# Reading the interface between a minibinder and a PucR family regulator

The starting design is a 66-residue minibinder, two helices joined by a loop, that lies against a mostly helical surface. Its target is a PucR family transcriptional regulator from an unclassified Streptomyces, possibly a single domain of that protein. All structures and binding outcomes here are computed predictions, not measurements.

Target: MSAPSQAPDEYLRELEPALVRKLSAAVERVRGLSPVDRPDRQTVNDAFVQLSSGLRELCEAFSGCGHPGVAGVVRAGWRLLDSPRLPTTSWGDSATRWHLRSLGVETWALLDVATAWEAGR

Starting design: MTKKEKILEAIQNTDEFDKEYVEGVKKDKDIPKEERKALIKEQGENSELVKDSFKFLLKKVEKEEQ

Modelled complex:
């Protein structure tokens, strides 16, 4: 009887709720960073690993969706995850922060796709 | 917020991040010039893909809410 069962948010709901909460918390921490913030390298690298792993899980979860409203976000996520431009060794800490913000934004975008279908109040 | 409002906010957030990214990377002398250009190009391409998805969802949500 569920009319919108093929919506992207239904696809996300089949994910582990703990994973979604963990990723949302990681995104919130990264959203709090600005270009002028100077968190230490260990903090940045830990967030990078966490968001890369989480974004990969999300992209894999949505890979079978095929929905045009998710396809662009999933492709952008894979492009970022597979980028040959690793910022930690050749670009210094500034490049690492920019990559971390990109990871956060892509993770946020994918979560926003899912939650956009549930916010109908 | 409604579904429509959340999607519009997501598009706005994408645009705002793009502006911050481009202006910040352009000024970041710790990044070699060729790499700054590549980062900006790749970010622009990714943001267009993301916005295409949100725009598609916006269109769908508008039809469903009528």
């Amino acid at each position: 009887m569920s009319a919108p069962s093929q919506a992207p948010d239904e696809y996300l709901r089949e994910l582990e709720p703990a994973l979604v909460r963990k990723l949302s918390a990681a995104v919130e921490r990264v959203r709090g960073l600005s270009p002028v913030d100077r968190p230490d390298r260990q903090t940045v690298n830990d967030a990078f690993v966490q968001l890369s792993s989480g974004l990969r899980e999300l992209c894999e979860a949505f890979s079978g969706c095929g929905h045009p409203g998710v396809a662009g976000v999933v492709r952008a996520g894979w492009r970022l995850l597979d980028s040959p431009r690793l910022p930690t060794t050749s670009w210094g800490d500034s490049a690492t922060r920019w990559h971390l913000r990109s990871l956060g934004v892509e993770t946020w975008a994918l979560l926003d796709v899912a939650t956009a279908w549930e916010a109908g109040r | 917020m409604t579904k429509k409002e959340k999607i519009l906010e997501a598009i706005q957030n994408t645009d705002e991040f793009d502006k911050e990214y481009v202006e910040g990377v352009k000024k970041d002398k710790d990044i070699p010039k060729e790499e700054r250009k590549a980062l900006i190009k790749e970010q622009g391409e990714n943001s267009e893909l993301v916005k295409d998805s949100f725009k598609f969802l916006l269109k769908k949500v508008e039809k469903e809410e009528q």

The binder's first helix sets F17 against target R101 and V105, pairs E20 with target R101, and rests Y21 and V25 on target W98. Its second helix begins with acidic residues facing target R85 and R79, then runs past a largely nonpolar patch around target G69, V73 and V113 to reach W117.

Each mutant is made from the best design so far and compared with it. Replacements are always in the binder.

## 1. L49->A

L49, in the second helix, lies against target G72, R75 and A76. With alanine, predicted affinity falls. A49 reaches only G72, and binder N46 loses its hydrogen bond to target R79. A methyl group is probably too short to cover this surface, and leucine stays.

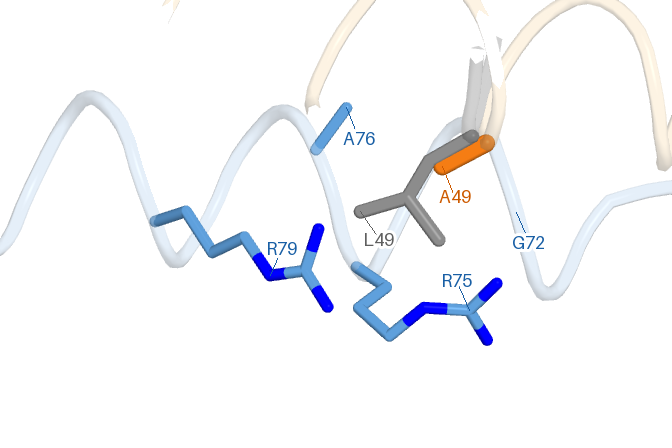
L49->A beside target G72, R75, A76 and R79, with the old side chain gray, the new one orange and target residues blue. The close-ups each come from a single predicted structure, whose polar contacts are dashed; some don't hold up in repeat predictions, and the text doesn't count them.

## 2. E9->F

E9, in the first helix, has no consistent contact with the target. Phenylalanine brings a predicted gain and is carried forward. The ring has no consistent partner in this model either, so direct contacts do not explain the improvement.

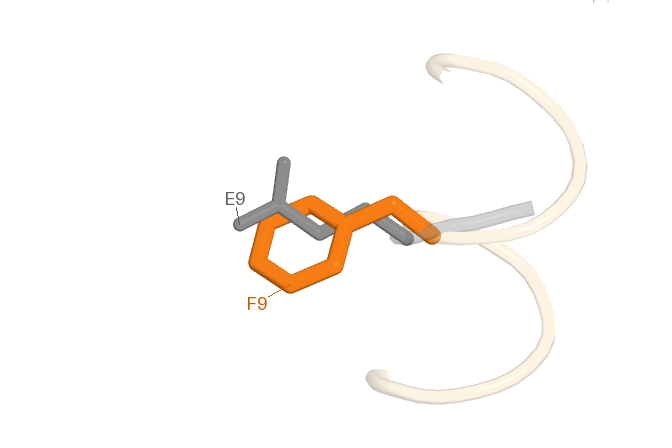
E9->F, with no target residue near enough to draw.

## 3. T2->Q

T2 precedes the first helix and makes no lasting contact with the target. The glutamine mutant is expected to be a weaker binder and is set aside. Q2 finds no partner, while binder F17 and A38 gain contacts with target W108 and R85, respectively. Nothing here accounts for the loss.

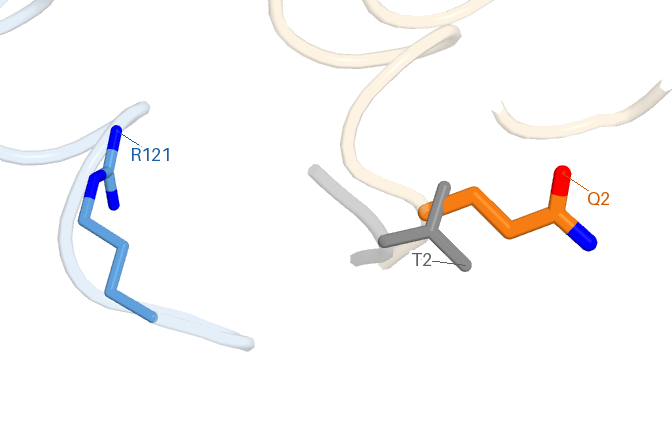
T2->Q, shown with target R121.

## 4. E42->L

E42, in the second helix, leans on target R85 and forms a salt bridge with it. Leucine leaves predicted affinity essentially unchanged, so glutamate stays. L42 touches target L80 instead, and binder E35 also loses its bridge to R85. Meanwhile binder Q43 and N46 gain hydrogen bonds to target S102 and the A76 backbone. The new interactions may roughly repay the lost charge pairing.

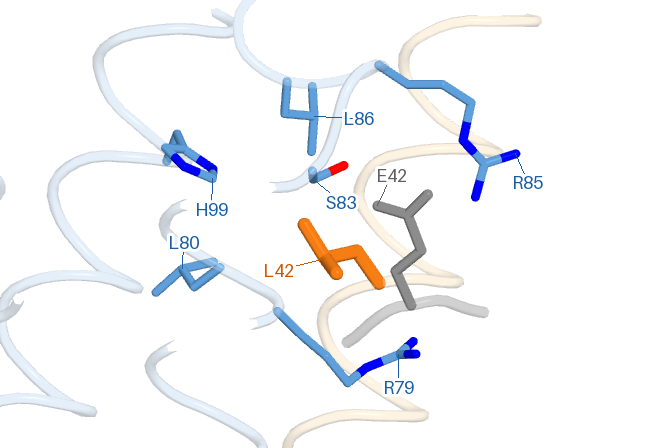
E42->L among target R79, L80, R85 and their neighbours.

## 5. F54->R

F54, in the second helix, rests on target A109 and V113. Arginine is predicted to improve binding, and it joins F9 in the best design so far. R54 forms a salt bridge with target D112 and a hydrogen bond to the A109 backbone. Elsewhere, binder Q43 gains a hydrogen bond to target S102, while binder S53 loses its bond to the backbone of target V73. A long, positive side chain probably suits this spot because an acid borders the nonpolar patch.

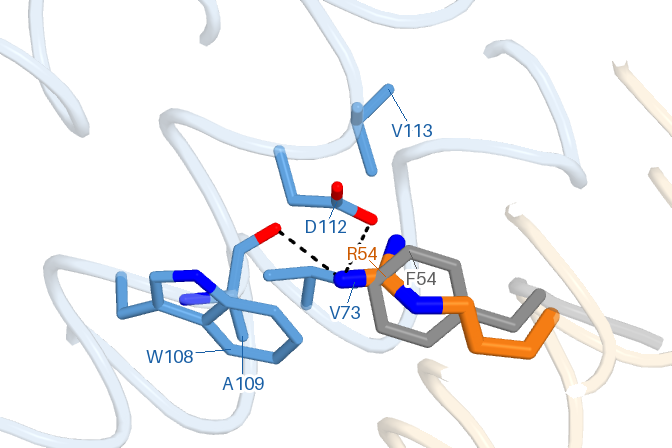
F54->R, with target residues including A109, D112 and V113.

## 6. V50->E

V50 sits in the second helix against target V73. Glutamate produces a large predicted loss and is discarded. The mutant cannot be placed reliably on the target, so its contacts are unknown. A likely cause is the cost of stripping water from a carboxylate to bury it against a nonpolar surface.

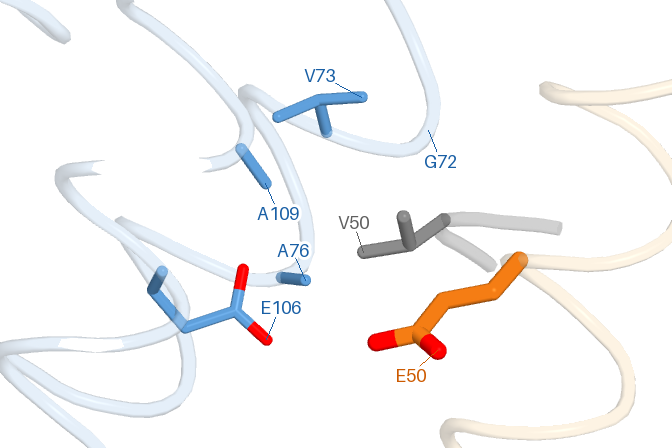
V50->E laid onto the earlier design's pose, near target V73, A76, E106 and A109.

## 7. N46->E

One helical turn earlier, N46 touches target A76 and hydrogen-bonds to R79. With glutamate, predicted affinity falls sharply, and asparagine stays. No dependable bound arrangement emerges. Although a nearby arginine might seem to welcome an acid, glutamate is longer and cannot donate side-chain hydrogen bonds, and it may be repelled by target E106.

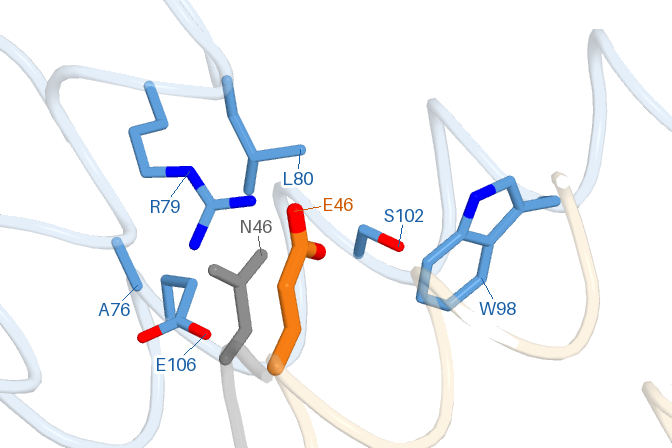
N46->E, with target residues including A76, R79 and E106.

## 8. S53->L

S53, in the second helix, touches target G69 and hydrogen-bonds to the backbone of P68 and G72. The leucine mutant is expected to be a stronger binder, and L53 is kept alongside F9 and R54. It nestles among target G69, V70, V73 and V113. Glycine leaves room on a helix surface, and filling that hollow with a nonpolar group plausibly outweighs the lost hydrogen bonds. The effects also spread: binder K3 gains contacts with target T115 and E118, while binder E45 loses its salt bridge to target R79.

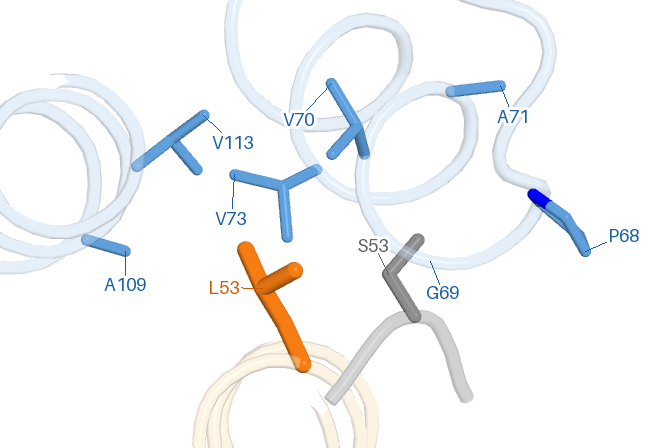
S53->L amid target G69, V70, V73, V113 and adjacent residues.

## 9. R54->M

R54 holds a salt bridge to target D112. Methionine is predicted to impair binding severely, so arginine remains. M54 lies against target D112 and V113, but the binder shifts, and its K3 leaves target T115 and E118 for A119. Both methionine and the original phenylalanine do less well than arginine, which suggests that charge pairing matters more here than nonpolar bulk.

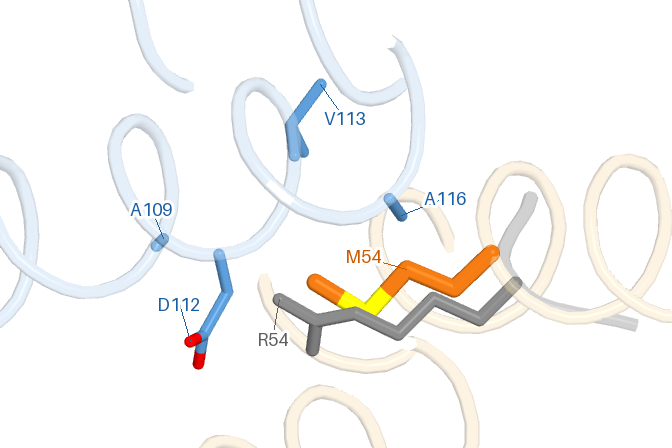
R54->M near target A109, D112, V113 and A116, with the old binder laid onto the new pose.

## 10. E64->Q

E64, near the end of the second helix, only grazes target A116. The change to glutamine gives a predicted loss and is dropped. Q64 meets target A119, but binder K3 and K60 lose their hydrogen bonds to the target backbone at E118 and A116. The negative charge may help indirectly, perhaps by positioning nearby binder lysines.

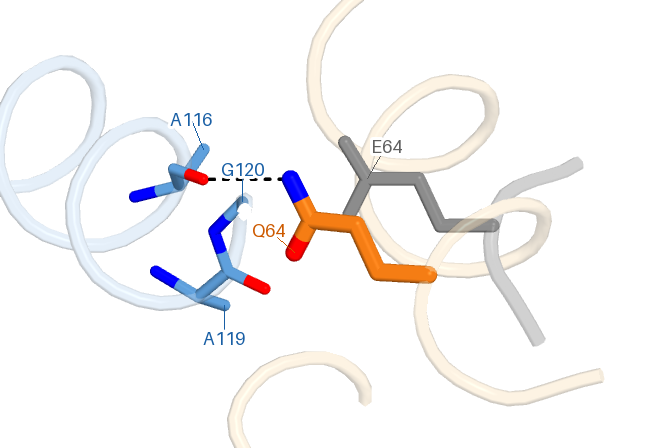
E64->Q beside target A116, A119 and G120.

## 11. E64->F

The same glutamate, at the fringe of target A116, now becomes phenylalanine. Predicted affinity falls steeply, and E64 stays. The complex is too uncertain for contacts to be read. Both replacements at this position remove a charge, and a bulky ring may further disturb the edge of the interface.

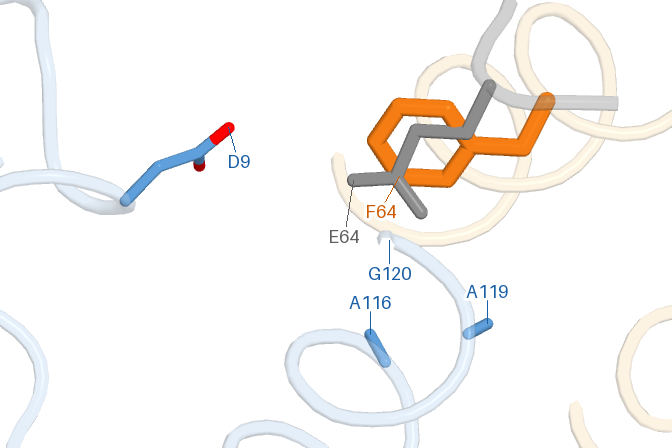
E64->F, shown with target D9, A116, A119 and G120.

## 12. K60->E

K60, in the second helix, lies along target W117 and hydrogen-bonds to the A116 backbone. Reversing its charge causes a large predicted loss, so lysine is retained. E60 still touches W117, but the hydrogen bond is gone, and binder K3 separates from target T115 and E118. The end of a helix exposes backbone carbonyl oxygens, which probably favor a positive donor over an acid.

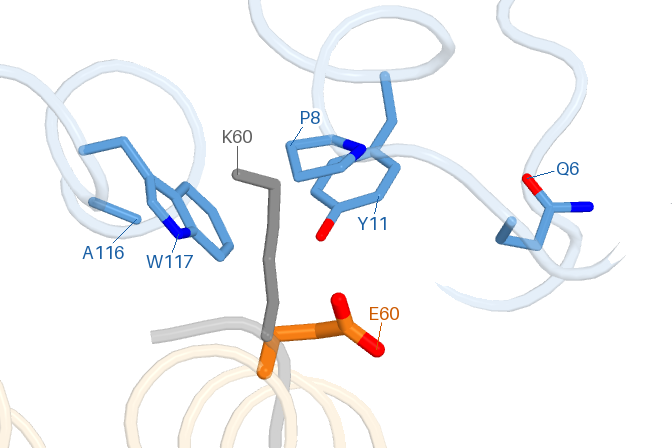
K60->E, with target residues including A116 and W117.

## 13. L49->P

In the best design so far, L49 contacts only target G72. The proline mutant is expected to be a much weaker binder and is not kept. P49 touches target G72 and V73, while distant binder K3 loses its hold on target T115 and E118. Proline lacks the backbone hydrogen that a helix needs, so it probably distorts the second helix as well as giving up leucine's reach.

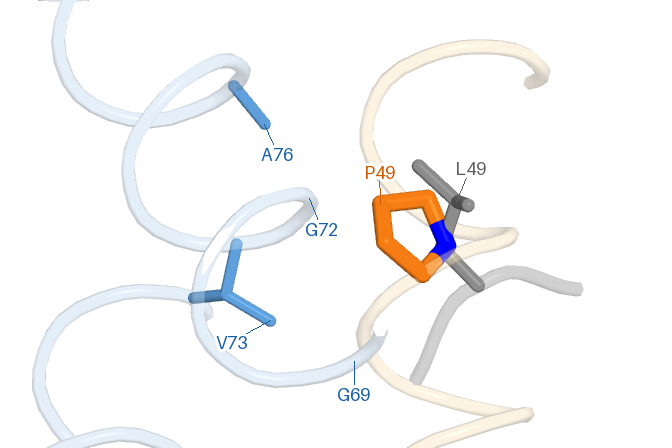
L49->P facing target G69, G72, V73 and A76.

## 14. F9->L

F9, which had no regular partner when introduced, now rests against target R31 and W108. With leucine there is a large predicted loss, so phenylalanine stays. L9 maintains neither contact. A flat aromatic ring can lie against both arginine and tryptophan, and a smaller, branched side chain apparently cannot stand in for it.

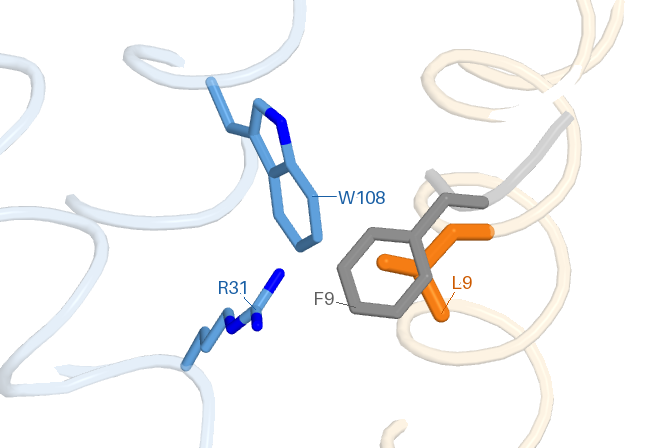
F9->L next to target R31 and W108.

## 15. L53->Q

L53 occupies the hollow formed by target G69, V70, V73 and V113. Glutamine is predicted to impair binding greatly and is rejected. The model offers no trustworthy placement for this mutant. Glutamine is close to leucine in size but polar, so together with the serine comparison, this points to a need for nonpolar bulk.

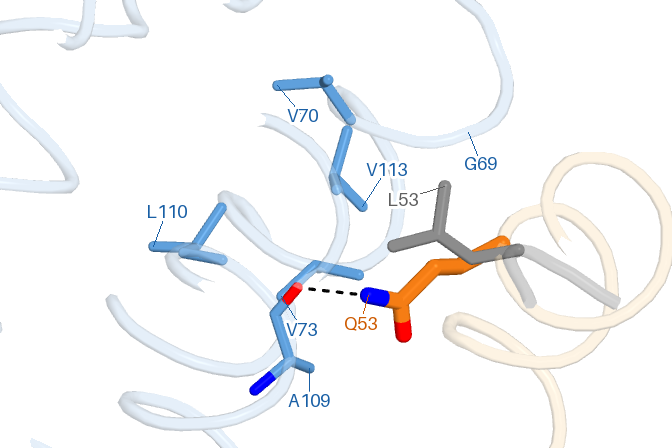
L53->Q among target G69, V70, V73, V113 and their neighbours.

## 16. K3->Y

K3, at the start of the first helix, touches target T115, E118 and R121 and hydrogen-bonds to the backbone of E118 and G120. Predicted affinity falls a long way with tyrosine, and lysine stays. Y3 lies against target T115 and A116 and bonds to the backbone of D112 and A116. Binder K60 loses its hydrogen bond to target A116, binder V61 leaves that residue, and binder F9 leaves target R31. The ring may be wedging in at the expense of other contacts.

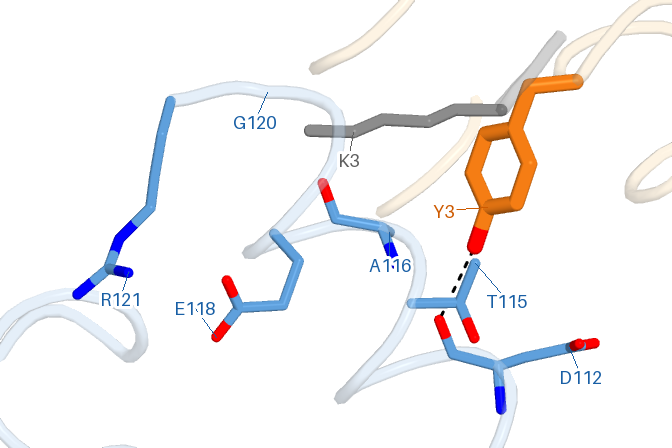
K3->Y, with target residues including D112, T115, A116 and E118.

## 17. G24->I

G24, late in the first helix, just brushes target W98. The isoleucine mutant is expected to be a far weaker binder, so glycine remains. I24 reaches target P35, while at the other end of the helix binder K3 loses target T115 and E118. A branched side chain in this tight space may lever the helix away from its seat.

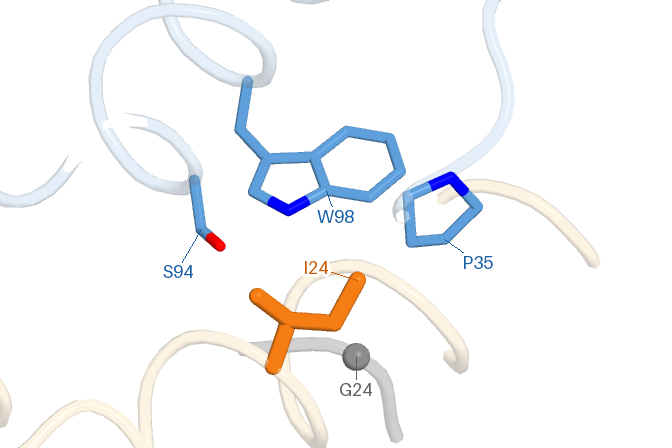
G24->I near target P35, S94 and W98.

## 18. K3->S

Serine now replaces the lysine that contacts target T115, E118, G120 and R121. Predicted affinity holds about level, and the best design so far keeps K3. S3 only skims target T115 and A119. Binder E64 gains a contact with target G120, and binder K60 loses its bond to the backbone of target A116. The contacts of K3 thus seem dispensable, which suggests that tyrosine's difficulty is its bulk. It also warns against blaming other mutants' losses on K3 alone.

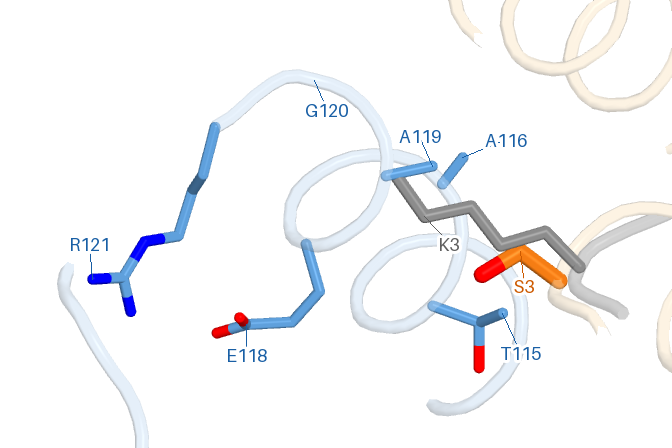
K3->S beside target T115, E118, A119 and adjacent residues.

## 19. I7->V

I7, in the first helix, makes only marginal contact with target D112 and A116. Shortening it to valine brings a large predicted loss, and isoleucine stays. V7 has no persistent target partner, and binder K3 moves from target T115 and E118 to A116. These changes hardly explain so large an effect, though I7 may help the binder's helices fit together.

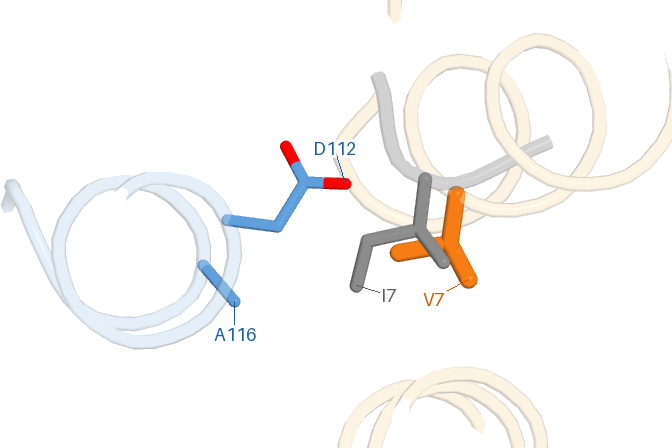
I7->V opposite target D112 and A116.

## The final design

The overall best is mutant 8, which carries E9->F + F54->R + S53->L. It is expected to be a much stronger binder than the starting design, and its interface is modelled with confidence.

Final design: MTKKEKILFAIQNTDEFDKEYVEGVKKDKDIPKEERKALIKEQGENSELVKDLRKFLLKKVEKEEQ

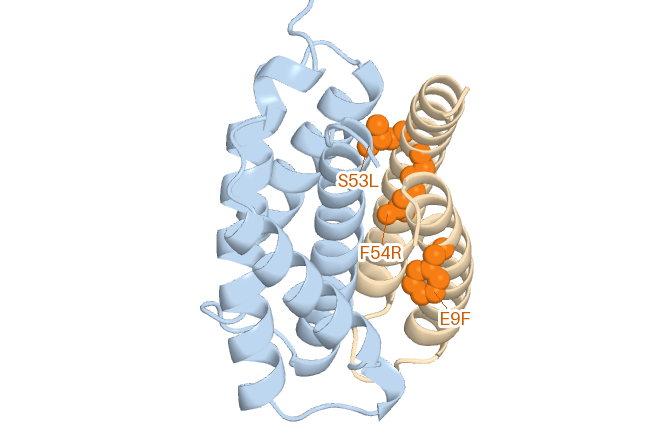
The whole final complex, with the target pale blue, the binder pale orange and the side chains that differ from the start as orange spheres.

## What this target wants from a binder

The predictions favor an aromatic ring at binder position 9 against target R31 and W108, a sizeable nonpolar side chain at 53 in the hollow by target G69 and V73, and a positive one at 54 to pair with target D112. They also favor keeping binder L49 and V50 on the nonpolar patch, and K60 beside target A116 and W117.

Binder F17, E20, Y21, V25 and D28 extend the modelled interface around target W98 and R101, although no mutant tests them. Binder positions 3 and 42 appear more forgiving, accepting serine and leucine respectively.

The predictions argue against glutamate at binder positions 46, 50 and 60, polar side chains at 53, proline at 49, tyrosine at 3 and a bulky group at 24. They also favor leaving binder T2, I7 and E64 alone: a residue with little or no target contact can still matter to predicted affinity.